# Mutating a nanobody against a cyclic nucleotide-binding domain-containing protein

The target was a cyclic nucleotide-binding domain-containing protein from Hyphomicrobiales.

Target sequence: MSLESDMEVLGEVPLFQELSRDQLRLLAFGAEHRALRAGEILFRAEARADAGFVVASGEVHLVEGEGEERRIAMTVGRGTLLGEMALMADTRRPSSAVTATDCDFIRISRPLFRRMLQEYPEIAVILHQRIRDDFLAMAHRILELNDVFDYDEDDDTPAGPRE

Starting nanobody, numbered sequentially along its chain: QVQLQESGGGSVQAGGSLTLSCAASGYTDRIRAMGWFRQAPGKENEGVAAIGIFSGRTTYADSVKGRFTISRDNAKDTVYLRMNSLKPEDTAIYYCASGRNANLLRTTPNYWGQGTQVTVSS

Modelled complex:
């Protein structure tokens, strides 16, 4: 609804934790709102991703598989950024996102995110470190749990991310 | 980097009221929320109330809803906790806290005050 309300929601996203007020304001100012009713599809698995979505309200199911194998992998709510990698690179959606309730979203396009990085170069350093740390933490968990898929070795040094 | 100073604690009879204040100083540009946690003897620290810096959105623990009100002085980096209808179970050390995540009560705060004692006698 308001710029300040959008900045508040963006300030709940862990990736944006280190951003200044001005940096959050740039994202909030350039972002788009999208409202969906319960049971609607935000995006489909395998679609090209050109934006991230922050859940501003409601709950969203992340759905994997097709037909008989279709299952809800996660349910997420306010403060969750869906498609973090889409802000950085041309990627495809790993799962479908389907609303479990009526939802409001803040859509951050990749061009908007790149504009923020150009305008505030120190953000690029912070976000690069955060995404690297998130990736290393994910890789570390996978390597601890799965000997059979030891095809390539990455640095196992964790750097603060979450599951 | 951020300093938090509480004041306003003390002793009061059940049913009474107190107002706590917390002043923030230092590098506050990345603070998203300020609020209050409390710790009673032998118990874990629990979130009480928080207020968002951008929108003024407030959140409360269920145990204090309707009795406590958090507010912020926009001209100063100061938040207040007005505590009404106090009960003996509200007795605790109250800590001001602030964080870089706007969901202060559901994340780990980045900065803490020294705490102020609130005692509610029956």

Every structure and binding outcome here came from prediction, not measurement.

1. The first variant was F54D/A102D. Binder Phe54, in CDR2, rested against target helix residues Met7, Glu8, Arg21 and Leu24, while binder Ala102, in CDR3, shared a backbone hydrogen bond with target Gly11. Introducing both aspartates brought a large decline in predicted binding. No reliable complex emerged. Negative charges probably suited neither the hydrophobic patch nor the nearby target glutamates, though the two effects could not be separated.

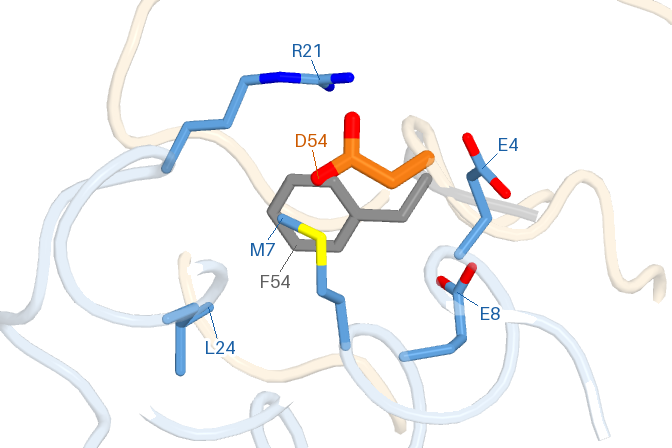
F54D overlaid on the earlier pose near target Met7, Arg21 and Leu24, with the old side chain gray, the new one orange and target residues blue. Dashes in these pictures mark polar contacts in a single prediction; the text counts only contacts that most of the models share.

2. R100K changed a CDR3 arginine that formed a salt bridge with target Glu18. What this variant did to predicted binding was improve it, making it the running best. Lys100 kept the bridge and also touched target Gln17, while binder Thr28 and Asp29 gained hydrogen bonds to target Arg21. The slimmer cation may have fitted this target loop better.

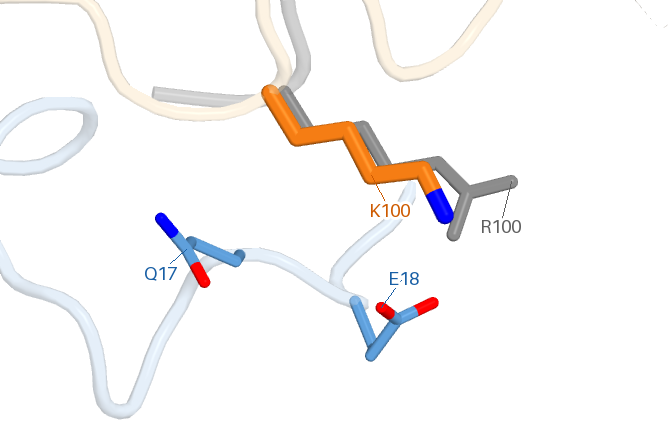
R100K beside target Gln17 and Glu18.

3. S55V replaced a CDR2 serine that touched target Glu4 and hydrogen-bonded to target Glu8 through both backbone and side chain. This variant's modelled binding was stronger than that of the running best, and it was kept. Val55 gave up the hydroxyl bond, retained the backbone one and added contact with target Ser5. Extra packing along the helix apparently outweighed the lost polar interaction.

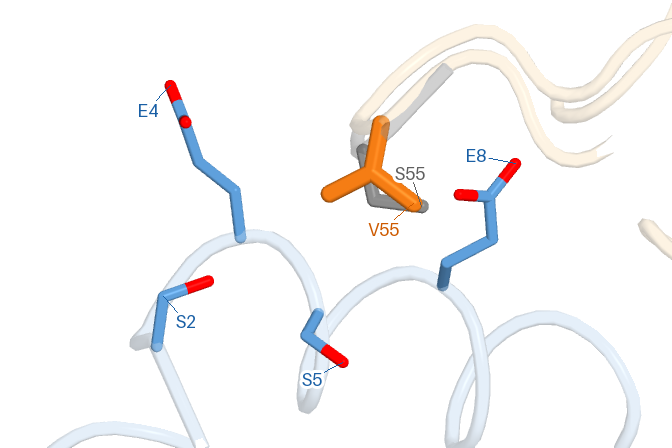
S55V beside target Glu4, Ser5 and Glu8.

4. V55Y put an aromatic ring where that valine met target Glu4, Ser5 and Glu8. When it went into the binder, predicted affinity fell sharply, so Val55 stayed. The variant had no convincing placement, perhaps because tyrosine was too bulky for a position whose backbone lay so close to the helix.

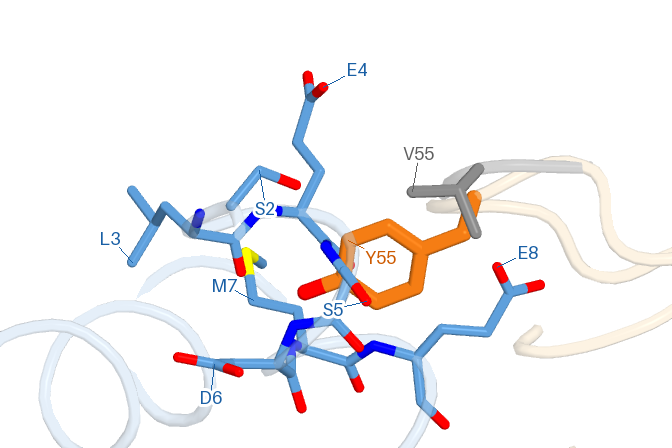
V55Y overlaid on the earlier pose near target Glu4, Ser5 and Glu8.

5. R32M changed a CDR1 arginine that lay against target Gly11 and Leu24 and hydrogen-bonded to the target backbone at Phe16 and Leu19. The binder bearing it was predicted to engage far less tightly than the running best, and it was dropped. Its pose was uncertain. Methionine has a long, flexible side chain but cannot donate hydrogen bonds to backbone carbonyls, which likely mattered here.

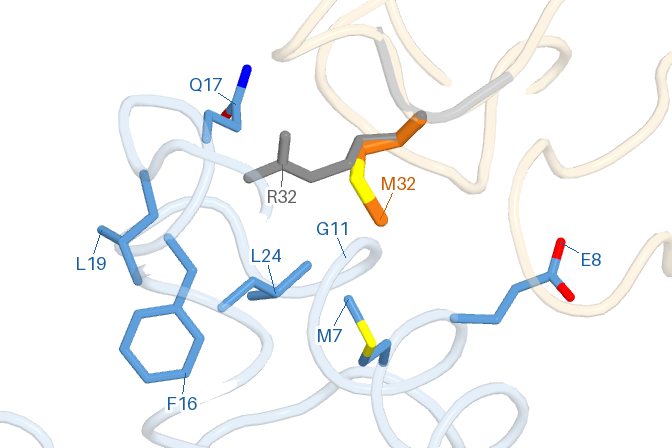
R32M overlaid on the earlier pose near target Gly11, Phe16, Leu19 and Leu24.

6. R32L tried a branched hydrophobic residue in place of the same backbone-binding arginine. The computed verdict on binding was much worse, and Arg32 remained. Again no dependable complex formed, suggesting that a greasy neighbour for target Leu24 could not replace the hydrogen bonds.

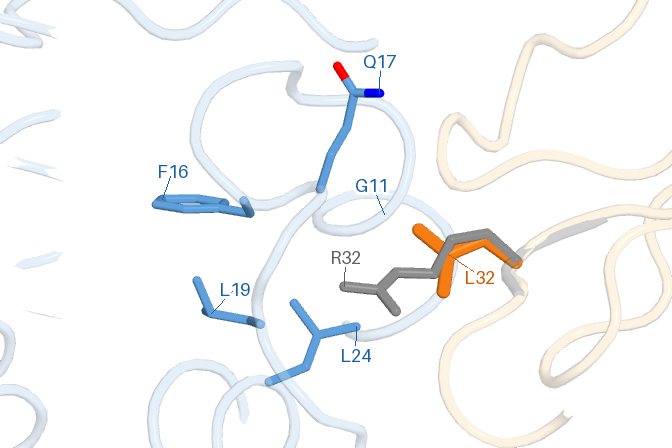
R32L overlaid on the earlier pose near target Phe16, Leu19 and Leu24.

7. R32Y/K100V replaced that arginine together with the binder lysine paired with target Glu18. Introducing the pair produced a steep decline in predicted binding, and neither was kept. The new contacts could not be established. Removing two positive charges facing the same target loop was a plausible cause, although either mutation might have sufficed.

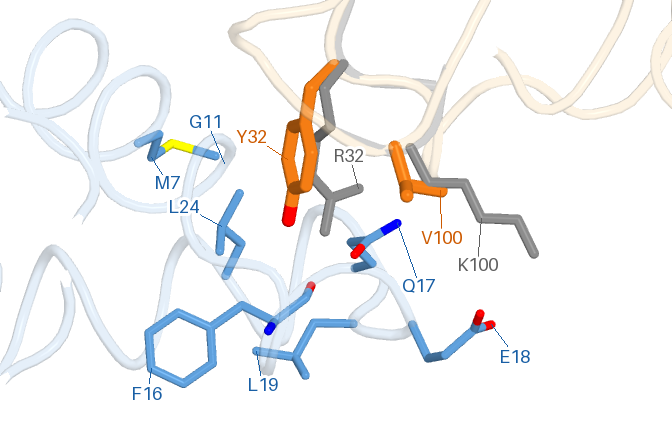
R32Y/K100V overlaid on the earlier pose near target Phe16, Gln17, Glu18 and Leu19.

8. I53V/A102G trimmed two binder residues: Ile53, which only grazed target Glu8 and Arg21, and Ala102, which sat against target Gly11 and Glu12. The effect on predicted binding was an improvement, and both were carried forward. Val53 remained peripheral, while Gly102 lost the packing but kept its backbone bond to target Gly11. Binder Gly56 gained a backbone hydrogen bond to target Glu8, and binder Arg57 a salt bridge to target Glu12, which binder Asn103 stopped touching. Smaller side chains may have let the loops settle differently, but neither mutation could be credited alone.

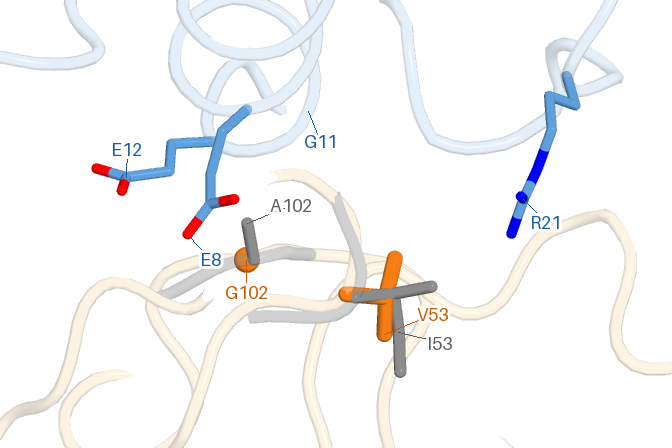
I53V/A102G beside target Glu8, Gly11, Glu12 and Arg21.

9. R106G removed a CDR3 side chain with no consistent target contact. This variant's modelled binding was about on par with the running best, which stayed unchanged. Gly106 made no lasting contact either, and binder Lys100 lost its packing against target Gln17. The position seemed to contribute little.

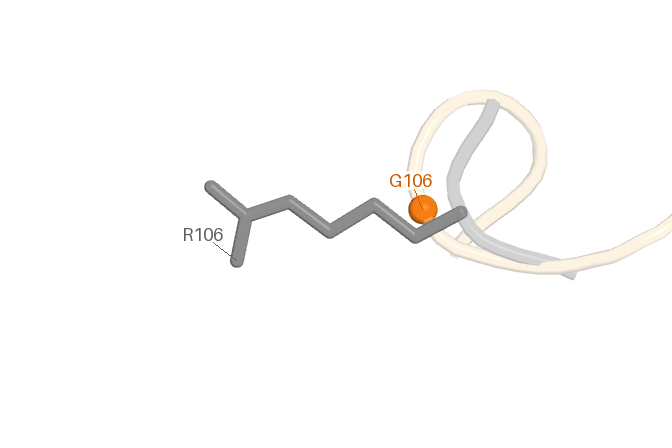
R106G, with no target residue close enough to draw.

10. D29N/R30N altered two CDR1 neighbours. Binder Asp29 touched target Ser20 and Arg21 and hydrogen-bonded to the latter's backbone, while binder Arg30 lay against target Glu18 and bonded to its backbone. With both asparagines in place, predicted affinity fell heavily, and the variant was discarded. No trustworthy pose remained. Neutral amides may have lacked the charge or, at position 30, the reach that those bonds needed.

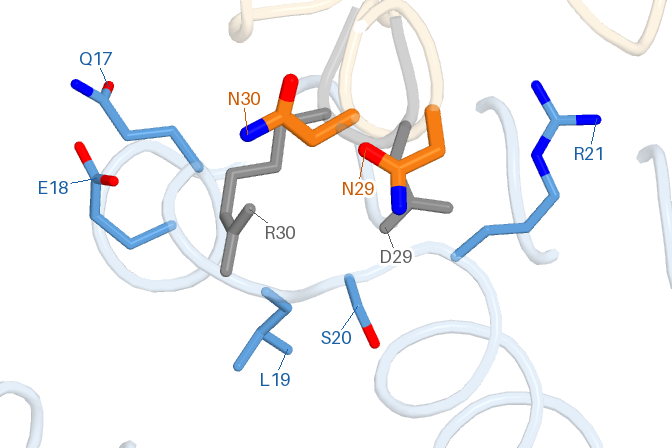
D29N/R30N overlaid on the earlier pose near target Glu18, Ser20 and Arg21.

11. G52S added a side chain to a CDR2 glycine that just brushed target Glu8. The resulting binder was expected to engage far less tightly than the running best, so Gly52 stayed. Ser52 made a new hydrogen bond to target Glu8, but binder Gly56 lost its own, and binder Phe54 lost contact with target Glu4. The added bond seemingly came at the cost of a better loop arrangement.

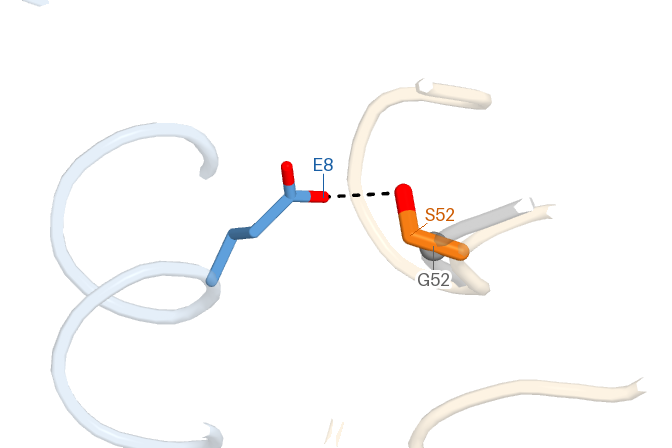
G52S beside target Glu8.

12. R30K/R32K exchanged both CDR1 arginines that held the target backbone at Phe16, Glu18 and Leu19. The verdict was much worse predicted binding, and the pair was rejected. The binder could not be placed reliably. Preserving charge was evidently insufficient, so arginine's shape or reach probably mattered at one position at least.

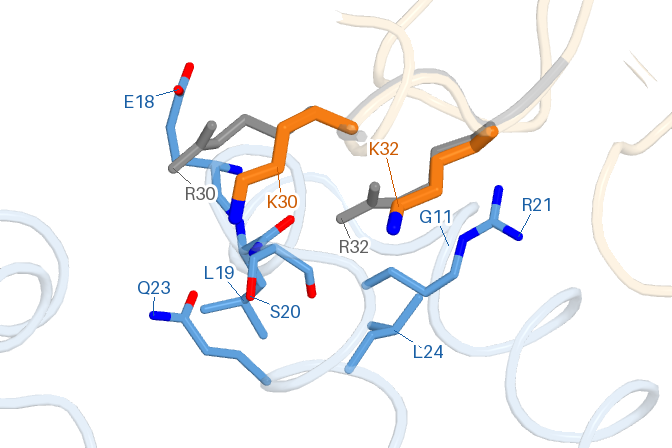
R30K/R32K overlaid on the earlier pose near target Glu18, Leu19 and Leu24.

13. G56R/K100E changed the binder glycine bonded to target Glu8 and the binder lysine bridged to target Glu18. Introducing them gave a large drop in computed binding, and both were left behind. There was no credible pose to inspect. Glu100 could have repelled target Glu18, and Arg56 could have distorted the binder's CDR2.

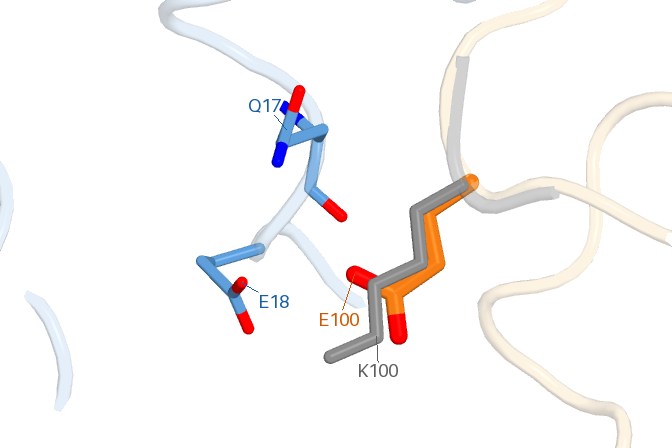
K100E overlaid on the earlier pose near target Gln17 and Glu18.

14. R32K/R106G replaced the binder arginine bonded to target Phe16 and Leu19, along with the one lacking a regular partner. What this did to predicted binding was improve it, giving a new running best. Lys32 still lay against target Gly11 and Leu24 and now bonded to the target backbone at Gln17 and Leu19. Binder Asp29 switched to using its own backbone to hold that of target Arg21, and Gly106 stayed uninvolved. Since R106G alone had changed little, R32K likely drove the gain, which also cast suspicion on R30K in variant 12.

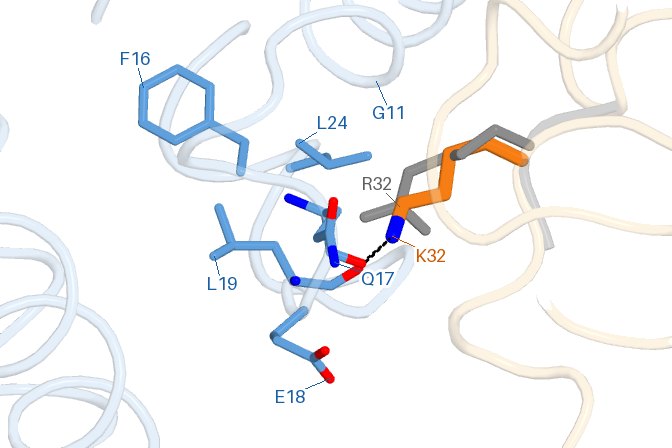
R32K beside target Gly11, Gln17, Leu19 and Leu24.

15. R30Y/V53Y replaced the binder arginine holding target Glu18 and the binder valine skimming target Glu8 and Arg21. This variant's modelled binding was far weaker than that of the running best, and it was set aside. Its placement was unresolved. Losing the arginine's hydrogen bond, crowding CDR2, or both could have been responsible.

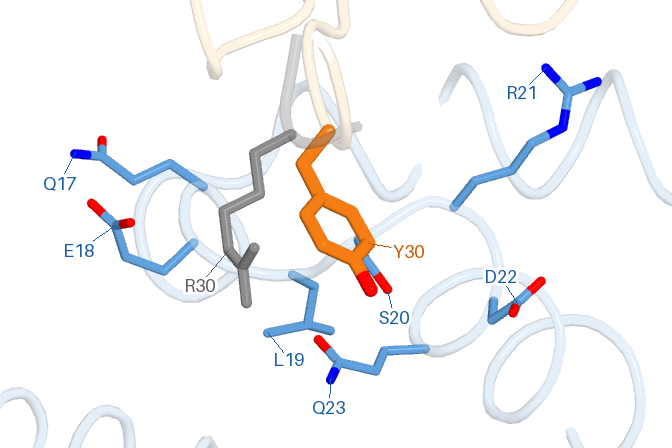
R30Y overlaid on the earlier pose near target Glu18, Leu19 and Ser20.

16. G52S/N101S revisited the binder glycine near target Glu8 and shortened binder Asn101, which touched target Glu12 and bonded to its backbone. When both serines went in, predicted affinity fell steeply, and neither was retained. Ser52 again bonded to target Glu8, while binder Gly56 and Arg57 lost their backbone bonds to it. Ser101 hardly reached the target. G52S had been damaging alone, so the cost of N101S remained unclear.

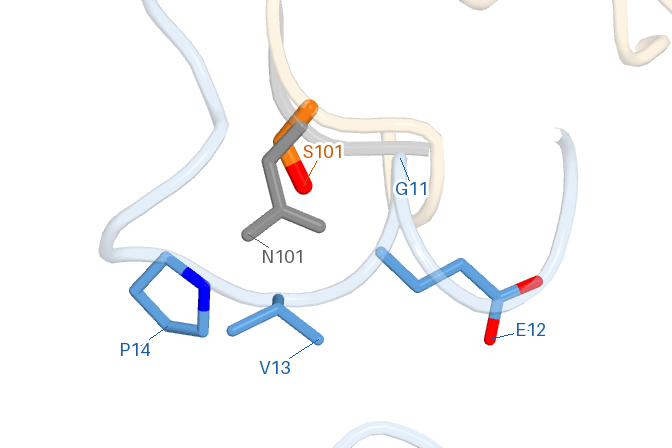
N101S beside target Gly11, Glu12, Val13 and Pro14.

17. F54L replaced the binder ring spanning target Glu4, Met7, Glu8, Arg21 and Leu24. The binder bearing leucine was predicted to engage far less tightly, so Phe54 stayed. Leu54 reached only target Met7 and Arg21 and lacked the backbone bond to target Glu8. The patch appeared to need the ring's breadth as well as its hydrophobicity.

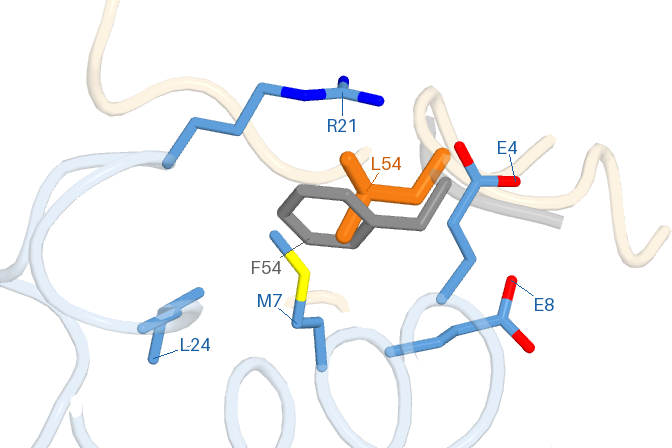
F54L beside target Glu4, Met7, Glu8, Arg21 and Leu24.

The overall best was variant 14, carrying R32K/I53V/S55V/K100 from R100K, plus A102G/R106G. Its predicted binding was far better than the starting design's, and its interface was modelled with confidence.

Final sequence: QVQLQESGGGSVQAGGSLTLSCAASGYTDRIKAMGWFRQAPGKENEGVAAIGVFVGRTTYADSVKGRFTISRDNAKDTVYLRMNSLKPEDTAIYYCASGKNGNLLGTTPNYWGQGTQVTVSS

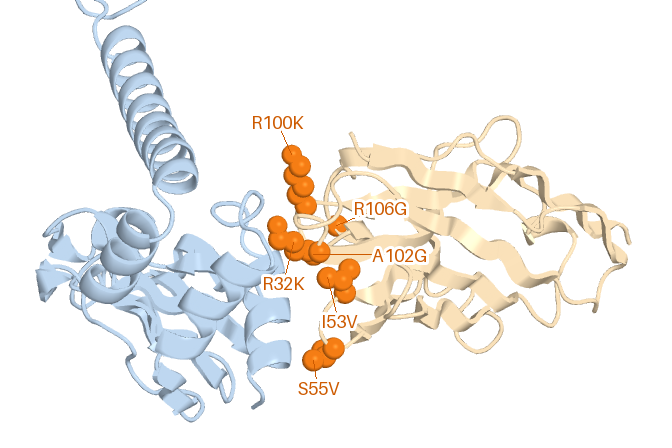
The final complex, with the target pale blue, the binder pale orange and side chains that differ from the start as orange spheres.

Against the target's helices, the predictions favored a broad aromatic residue at binder position 54 and a compact valine at 55. They also favored Gly52 and a CDR2 backbone free to hydrogen-bond with target Glu8, with binder Arg57 pairing with target Glu12.

Along the target loop around Glu18, they favored positively charged hydrogen-bond donors: lysine at binder positions 32 and 100, and probably arginine at 30. The best design also held the target backbone through binder Asp29, Asn101 and Gly102, although those positions were only changed in pairs with other mutations.

The predictions argued against hydrophobic replacements at binder position 32, serine at 52, leucine at 54 and tyrosine at 55. More tentatively, they disfavored new acidic residues facing this glutamate-rich surface.